Designing a nanobody against a DUF2283 protein

The target is a DUF2283 domain-containing protein from Bacillota, possibly one domain of a longer chain. Its site lies mostly on strands, where acidic side chains sit beside aromatic and aliphatic ones.

Target sequence: MGRRIEFDDDVKIGYVYIVNKKYKYKIDETEELEVNPFLNVDIDKNGIIIGIELFEEEALGLKEILNNKKRMFIESPEGYSFRMSQEEVRSKFVFRGLRFCFSNVGYKGLIGIDIIVPENYPAKYIL

Starting nanobody sequence: EVQLVESGGGLVQPGGSLRLSCAASGFTISSHFMSWVRQAPGKGLEWIGRISKRGTTFYNPSLQSLVTISRDNSKNTLYLQMNSLRAEDTATYYCARRFSFLFGDFDYWGQGTTVTVSS

Backbone model:
């Protein structure tokens, strides 16, 4: 995932890129997570999740993570795992080959992503 | 052919209210994220808000107390209700399909409707 986390302070919208700049894409659709409407995912025509738009309290939580200079870790016991914070994962939700990891129960406070279909996310487009 | 046609603009006094409409044809509005944006004279585009496929709305925090986005799926029409209008709300208002704020990426947008707030 690298260091492609952005925050637009004027509109309080955050963005987390799943793919890096080597992956060329054009957004085909955007979907909201069923369990957390403050998270929207951008998907290209190949079904690859490009990134995640964060709104309201989810966006503010992302900004706090960036302000505290917490590190993202790459953990690979069974595949690619990204963490934006060292907080404990309290809930998880699977959508389109990714597992969204949250610091709170009830799918709130996004802190990480597990790639559970690694063939769709080759390392050269992630790292 | 995909078309978006905004209407309902005009001259309104400060403190007044106005409802803008965006009639869509060539696609079903509930199958896409739909957005409102505006452009004041001499300024860039300003994102107002958007409505998801399921009807969830998100707003620019600076405008959220003044605007409400809704839609009528039976009329394939998107609405922007604006209240407590001020001179700074004078702009051309556009609806757009699949607007991603950070990318500025939408595949269709209308010709716009102009709102002038003046005493």
């Amino acid at each position: 995932m690298g260091r492609r986390i952005e925050f637009d302070d004027d509109v309080k919208i955050g963005y987390v890129y799943i793919v890096n700049k080597k992956y060329k894409y054009k957004i085909d659709e955007t979907e909201e997570l069923e369990v957390n409407p403050f998270l929207n995912v951008d998907i290209d025509k190949n079904g690859i999740i490009i990134g995640i738009e964060l709104f309201e309290e989810e966006a503010l939580g992302l900004k706090e993570i960036l302000n505290n200079k917490k590190r993202m870790f790459i953990e690979s016991p069974e595949g690619y795992s990204f963490r934006m914070s060292q907080e404990e994962v309290r809930s998880k939700f699977v959508f389109r080959g990714l597992r969204f990891c949250f610091s709170n129960v009830g799918y709130k406070g996004l802190i990480g992503i597990d790639i559970i279909v690694p063939e769709n996310y080759p390392a050269k487009y992630i790292l | 052919e995909v078309q978006l046609v905004e209407s309902g603009g005009g001259l309104v006094q400060p403190g007044g209210s106005l409802r803008l409409s965006c009639a869509a044809s060539g696609f079903t509005i509930s199958s896409h994220f739909m957005s409102w944006v505006r452009q004041a004279p001499g300024k860039g585009l300003e994102w107002i808000g958007r409505i998801s496929k399921r009807g969830t709305t998100f707003y620019n925090p600076s405008l959220q107390s003044l605007v409400t986005i809704s839609r009528d799926n039976s009329k394939n029409t998107l609405y922007l209700q604006m209240n407590s209008l001020r001179a700074e709300d004078t702009a051309t208002y556009y609806c757009a399909r699949r607007f991603s704020f950070l990318f500025g990426d939408f595949d269709y947008w209308g010709q716009g409707t102009t709102v002038t707030v003046s005493s």

All structures and binding outcomes here are computed, not measured. Numbering runs sequentially along each chain rather than by an antibody scheme. Target residues are marked as such, and all others are the binder's, whose binding loops are CDR1, CDR2 and CDR3. Each candidate is compared with the parent sequence, the best design so far, and its mutations carry forward only where stated.

1. In CDR2, Arg54 forms a salt bridge with target Glu32, and Phe58 rests on target Pro37, Phe38 and Phe55. Which way does predicted affinity move with leucine in place of Arg54 and methionine in place of Phe58? Prediction: Downward. No reliable pose emerges, so the loss of the charge pair and the ring is only a possible cause.

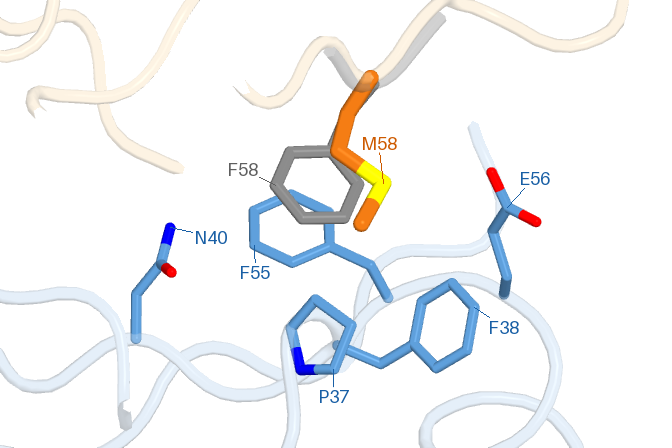
Methionine (orange) in place of Phe58 (gray), with target Pro37, Phe38 and Phe55 (blue). Here and below, any dashes link polar atoms that lie close in one sampled model; a bond that most other predictions lack is treated as absent in the text.

2. Arg50 in CDR2 pairs with target Glu53 and hydrogen-bonds to target Asn40, while Ser52 hydrogen-bonds to target Glu32. Are threonine in place of Arg50 and lysine in place of Ser52 harmful or helpful to the complex? Prediction: Very harmful. The binder's placement is uncertain, but a long lysine may not fit where serine sits.

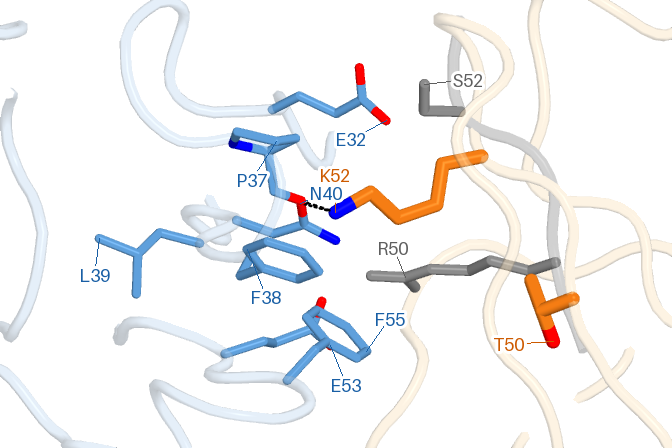
Threonine in place of Arg50 and lysine in place of Ser52, with target Glu32, Asn40 and Glu53.

3. Arg50 engages target Asn40 and Glu53, while Thr56 in CDR2 grazes target Glu32 and Pro37. Do alanine in place of Arg50 and serine in place of Thr56 improve or worsen modelled binding? Prediction: Neither; they look neutral, and the parent sequence stays. Ala50 has no lasting contact and Arg98 loses its bonds to the target backbone, but Ser56 hydrogen-bonds to target Glu32. Either Arg50 is dispensable or the new bond compensates.

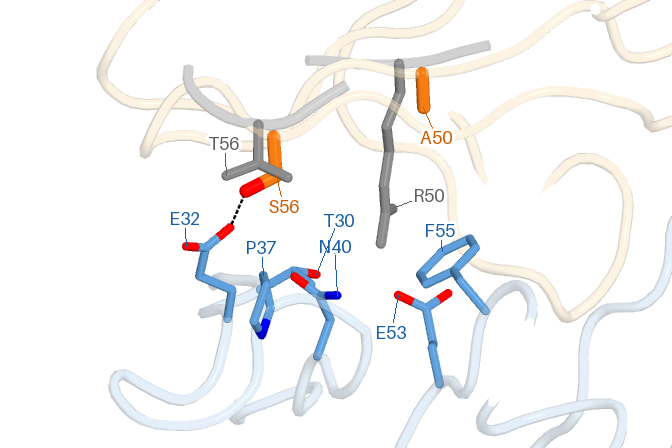
Alanine in place of Arg50 and serine in place of Thr56, with target Glu32, Asn40 and Glu53.

4. Arg50 pairs with target Glu53, and Asp105 in CDR3 just brushes target Ile27. Where does predicted affinity go with tyrosine in place of Arg50 and threonine in place of Asp105? Prediction: Downward. Tyr50 trades polar links for packing against target Phe55, and Thr105 holds no contact. Lys53 also loses its salt bridge to target Glu31, so the bulky ring may shift CDR2.

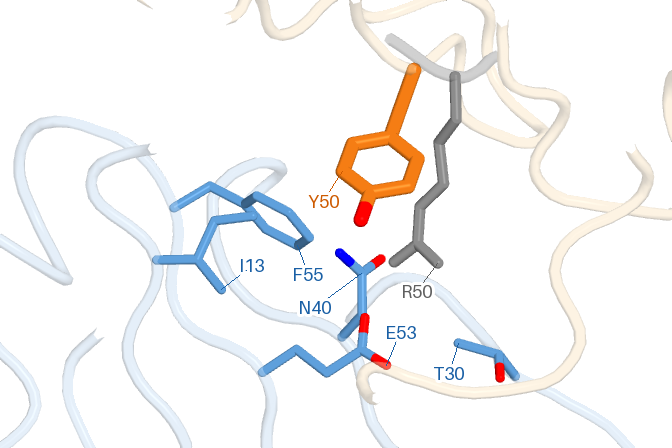
Tyrosine in place of Arg50, with target Asn40, Glu53 and Phe55.

5. Phe33 in CDR1 lies against target Thr30, Glu31, Glu32 and Asn40, and Lys53 in CDR2 pairs with target Glu31. Do histidine in place of Phe33 and leucine in place of Lys53 harm or help the complex? Prediction: They harm it. No dependable pose results, though a smaller ring may pack less well, and leucine cannot answer the glutamate's charge.

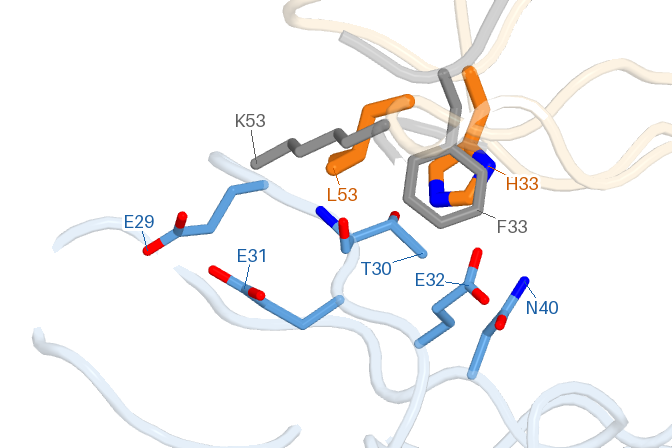
Histidine in place of Phe33 and leucine in place of Lys53, with target Thr30, Glu31 and Glu32.

6. Arg50 reaches target Asn40 and Glu53, and Phe58 covers target Pro37, Phe38 and Phe55. Is modelled binding better or worse with leucine in place of Arg50 and glutamine in place of Phe58? Prediction: Far worse. The pose is unresolved. Since candidate 3 tolerates losing Arg50, polar glutamine on a hydrophobic patch is a plausible cause.

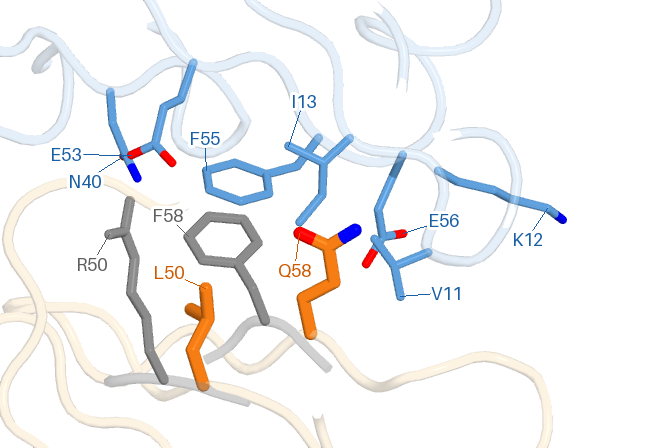
Leucine in place of Arg50 and glutamine in place of Phe58, with target Asn40, Glu53 and Phe55.

7. Thr57 in CDR2 has no stable contact, and Ser100 in CDR3 hydrogen-bonds to target Glu53. Which way does predicted affinity move with isoleucine in place of Thr57 and arginine in place of Ser100? Prediction: Upward, and both mutations enter the parent sequence. Arg100 forms a salt bridge with target Asp42, while Ile57 stays uninvolved. The long, positive side chain probably suits this acidic surface, though it is not tested alone.

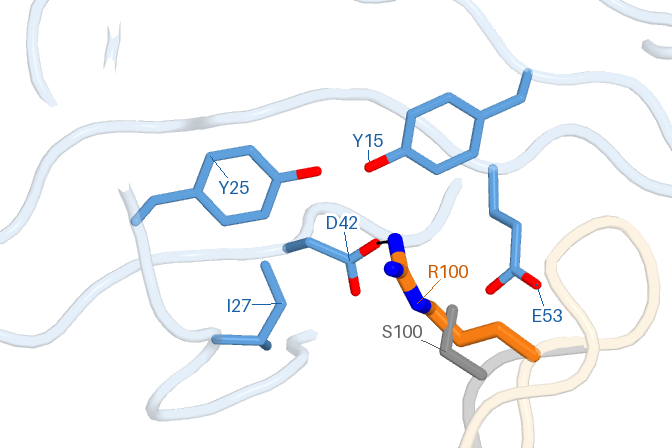
Arginine in place of Ser100, with target Tyr15, Asp42 and Glu53.

8. Phe33 sits on the target's Thr30 to Glu32 stretch, and Phe103 in CDR3 meets target Tyr15 and Tyr17. Is tyrosine in place of both Phe33 and Phe103 harmful or helpful? Prediction: Harmful. Tyr33 hydrogen-bonds to target Asn40 and the backbone of target Glu32, and Tyr103 to target Glu6 and Tyr17. These bonds may not repay the cost of stripping water from the hydroxyls.

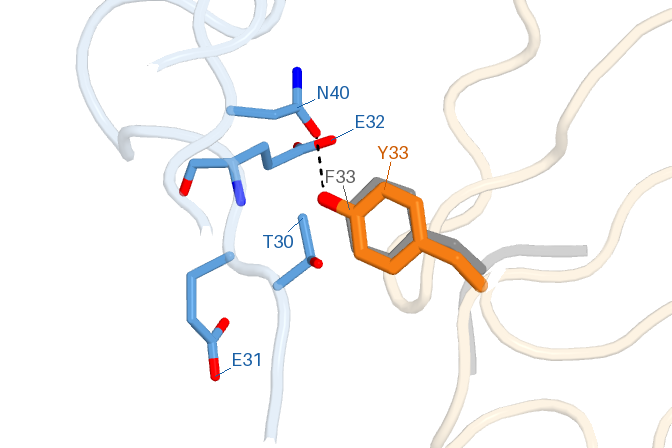
Tyrosine in place of Phe33, with target Thr30, Glu32 and Asn40.

9. Arg98 in CDR3 hydrogen-bonds to the backbone of target Ile27 and Asp28, and Phe103 touches target Tyr15 and Tyr17. Do histidine in place of Arg98 and valine in place of Phe103 improve or worsen modelled binding? Prediction: They worsen it greatly. Neither new residue holds a contact, and Phe101 slips off target Asp8 and Val11. The shorter side chains may leave CDR3 poorly anchored.

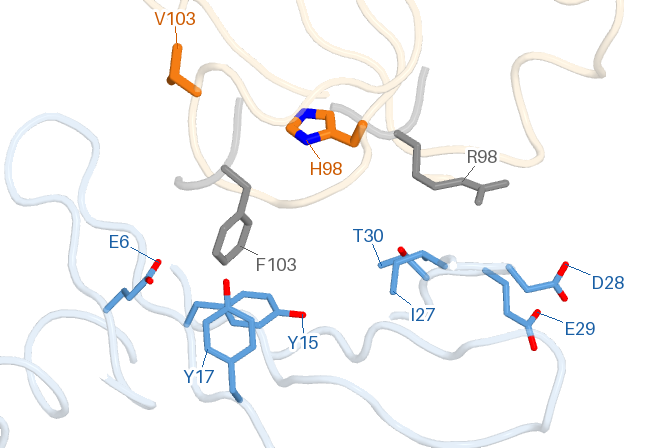
Histidine in place of Arg98 and valine in place of Phe103, with target Tyr15, Tyr17, Ile27 and Asp28.

10. Thr56 now hydrogen-bonds to target Glu32, and Phe103 lies against target Tyr15 and Tyr17. Where does predicted affinity go with asparagine in place of Thr56 and tyrosine in place of Phe103? Prediction: Downward. Asn56 keeps the bond, but Tyr103 disengages and Leu102 loses target Ile13, suggesting disturbed CDR3 packing.

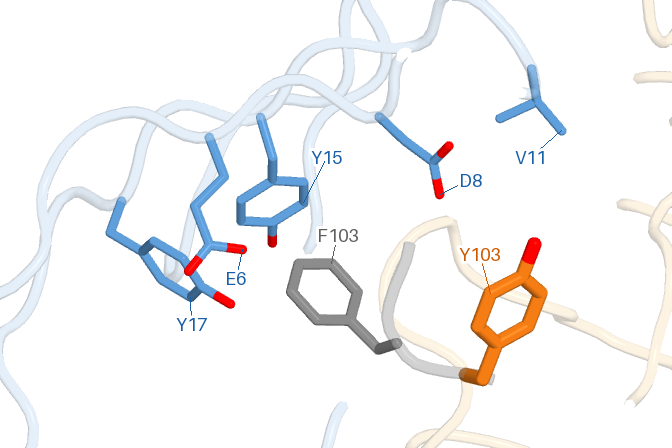
Tyrosine in place of Phe103, with target Glu6, Tyr15 and Tyr17.

11. Arg50 contacts target Asn40, Glu53 and Phe55, while Arg54 pairs with target Glu32 and touches target Glu34. Are histidine in place of Arg50 and tyrosine in place of Arg54 harmful or helpful? Prediction: Harmful. His50 keeps only target Phe55, while Tyr54 hydrogen-bonds to target Glu31 and leans on target Glu32. These contacts probably cannot replace two salt bridges.

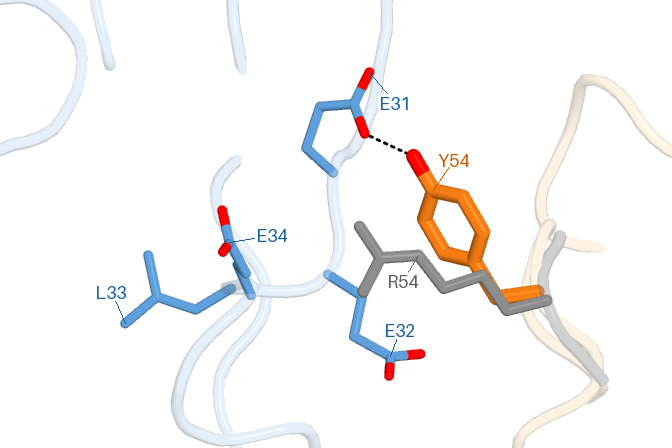
Tyrosine in place of Arg54, with target Glu31, Glu32 and Glu34.

12. Phe101 in CDR3 nestles against target Asp8, Val11 and Ile13, and Asp105 has no lasting contact. Do tyrosine in place of Phe101 and glutamate in place of Asp105 improve or worsen modelled binding? Prediction: They improve it, and both carry forward. Tyr101 retains the packing and adds a hydrogen bond to target Asp8. That is the likelier source of the gain, since Glu105 finds no partner on the target.

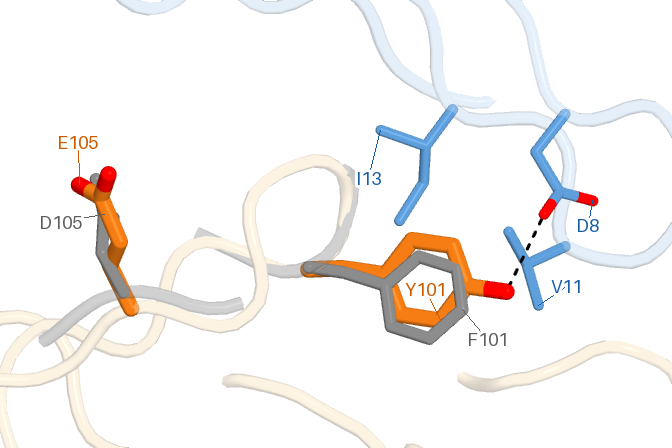
Tyrosine in place of Phe101 and glutamate in place of Asp105, with target Asp8, Val11 and Ile13.

13. Phe58 now rests on target Phe38, Phe55 and Glu56, and Arg98 bonds to the backbone of target Asp28. Which way does predicted affinity move with tyrosine in place of Phe58 and leucine in place of Arg98? Prediction: Sharply downward. Tyr58 hydrogen-bonds to target Glu32, Asn40 and the Pro37 backbone, but packs only against target Phe55. Leu98 merely skims the surface. Both the lost packing and the lost backbone bond may matter.

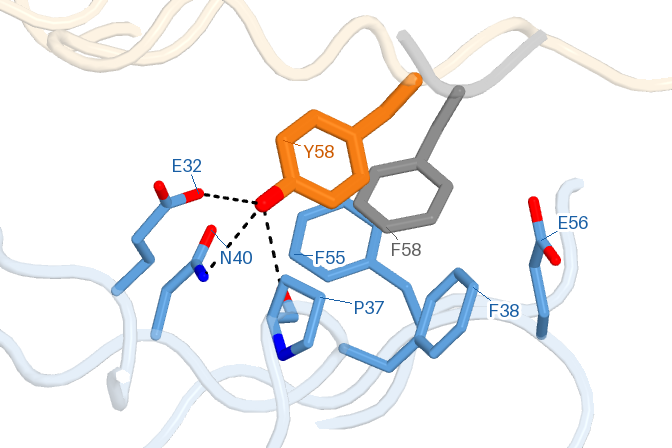
Tyrosine in place of Phe58, with target Glu32, Pro37, Asn40 and Phe55.

14. Phe58 covers target Phe38, Phe55 and Glu56, and Tyr101 covers target Asp8, Val11 and Ile13. Do leucine in place of Phe58 and glycine in place of Tyr101 harm or help the complex? Prediction: They harm it severely. Leu58 retains only target Phe55, and Gly101 scarcely reaches target Ile13. Removing both rings likely leaves two hydrophobic patches underfilled.

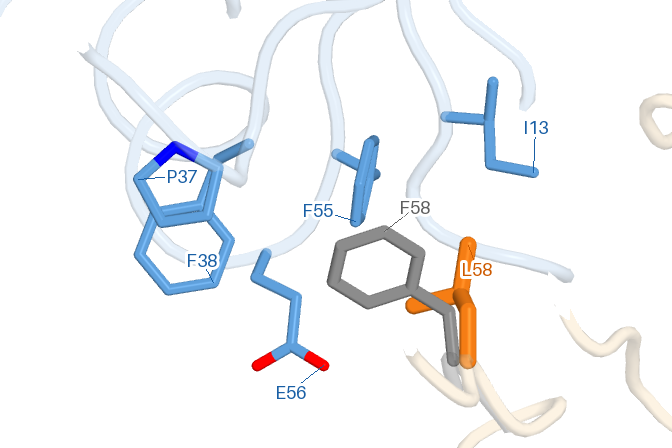
Leucine in place of Phe58, with target Phe38, Phe55 and Glu56.

15. Phe58 has those same partners, and Leu102 in CDR3 lies across target Glu6, Ile13, Gly14 and Tyr15. Is modelled binding better or worse with methionine in place of Phe58 and glycine in place of Leu102? Prediction: Far worse. Met58 still meets target Phe38 and Phe55, but Gly102 holds nothing and Phe103 loses target Tyr17. The gap at position 102, and perhaps a floppier loop, could explain much of the drop.

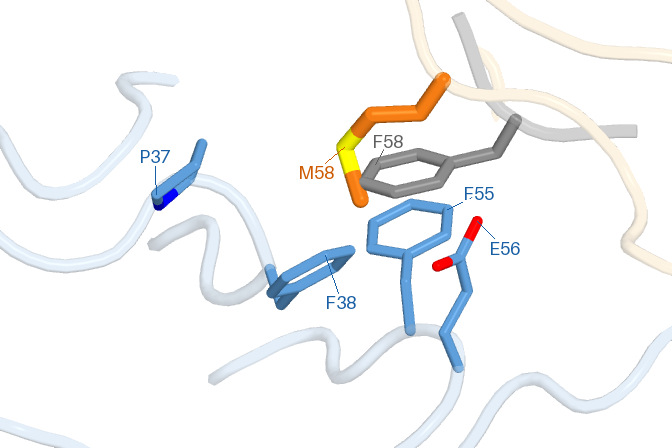
Methionine in place of Phe58, with target Phe38, Phe55 and Glu56.

16. Leu102 touches target Glu6 and Ile13 through Tyr15, and Phe103 touches target Tyr15 and Tyr17. Where does predicted affinity go with phenylalanine in place of Leu102 and proline in place of Phe103? Prediction: Upward, and both join the parent sequence. Phe102 keeps leucine's partners and adds target Phe7 and Asp8, while Arg100 gains target Ile27 and Thr30. The broad ring probably covers the strands better. Pro103 has no stable contact but may stiffen the loop.

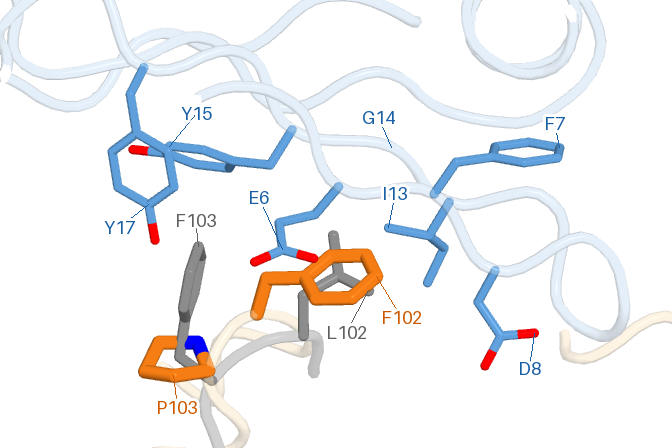
Phenylalanine in place of Leu102 and proline in place of Phe103, with target Glu6 to Asp8 and Ile13 to Tyr15.

17. Tyr101 bonds to target Asp8 and packs there and on target Val11 and Ile13, while Phe102 spans target Glu6 to Asp8 and Ile13 to Tyr15. Are phenylalanine in place of Tyr101 and alanine in place of Phe102 harmful or helpful? Prediction: Very harmful. Phe101 retains only target Ile13, and Ala102 loses contact. A methyl group seems too small to seat the loop.

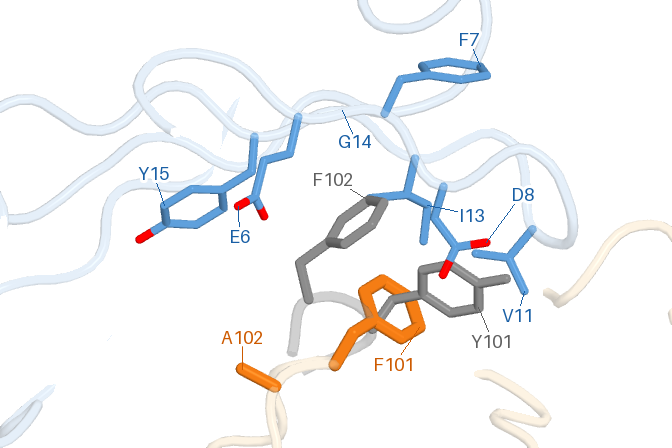
Phenylalanine in place of Tyr101 and alanine in place of Phe102, with target Asp8, Val11, Ile13 and Tyr15.

18. Again Tyr101 bonds to target Asp8, and Phe102 spans both target strand segments. Do phenylalanine in place of Tyr101 and leucine in place of Phe102 improve or worsen modelled binding? Prediction: They worsen it greatly. Phe101 keeps the packing without the hydrogen bond, and Leu102 misses target Glu6 and Phe7. These are the starting residues, but they may serve poorly without a neighboring ring at position 103.

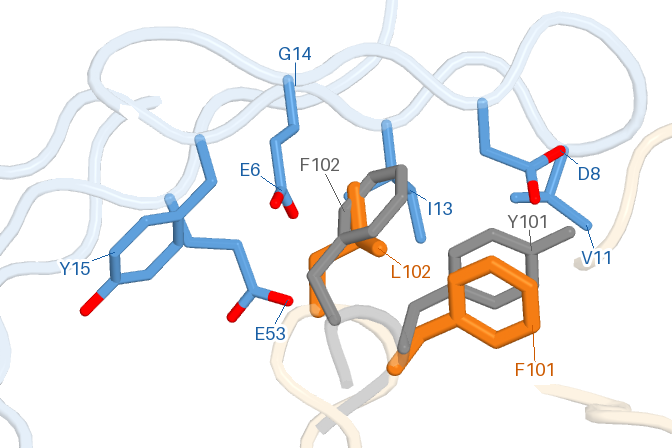
Phenylalanine in place of Tyr101 and leucine in place of Phe102, with target Glu6, Asp8, Ile13 and Tyr15.

The best design is candidate 16, predicted to bind far better than the start, with a confidently modelled interface. It carries Ile57, Arg100, Tyr101, Phe102, Pro103 and Glu105.

Final sequence: EVQLVESGGGLVQPGGSLRLSCAASGFTISSHFMSWVRQAPGKGLEWIGRISKRGTIFYNPSLQSLVTISRDNSKNTLYLQMNSLRAEDTATYYCARRFRYFPGEFDYWGQGTTVTVSS

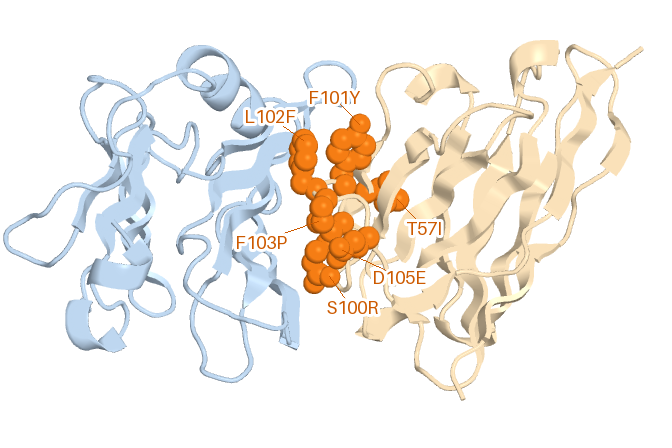
The final complex, with the target pale blue, the binder pale orange and side chains that differ from the start as orange spheres.

The predictions favor a CDR3 with arginine at 100 reaching target Asp42, tyrosine at 101 covering target Val11 and Ile13 while bonding to target Asp8, and phenylalanine at 102 lying across the strands. Beside that ring, position 103 can be proline. They also favor keeping Arg98 on the target backbone, phenylalanine at 33 and 58, a small hydrogen-bond donor at 52, and positive charges at 53 and 54 facing target Glu31 and Glu32. Framework Trp47 and Pro61 add packing around target Val11 but are untested, while Arg50 looks replaceable in one pairing.

Because mutations come in pairs, each preference is an inference. The predictions disfavor shrinking positions 101 and 102, replacing Phe58, and removing positive charge at 53, 54 or 98. They also caution against adding hydroxyls merely to gain hydrogen bonds, since candidates with tyrosine at 33, 58 or 103 can form new bonds and still fall behind.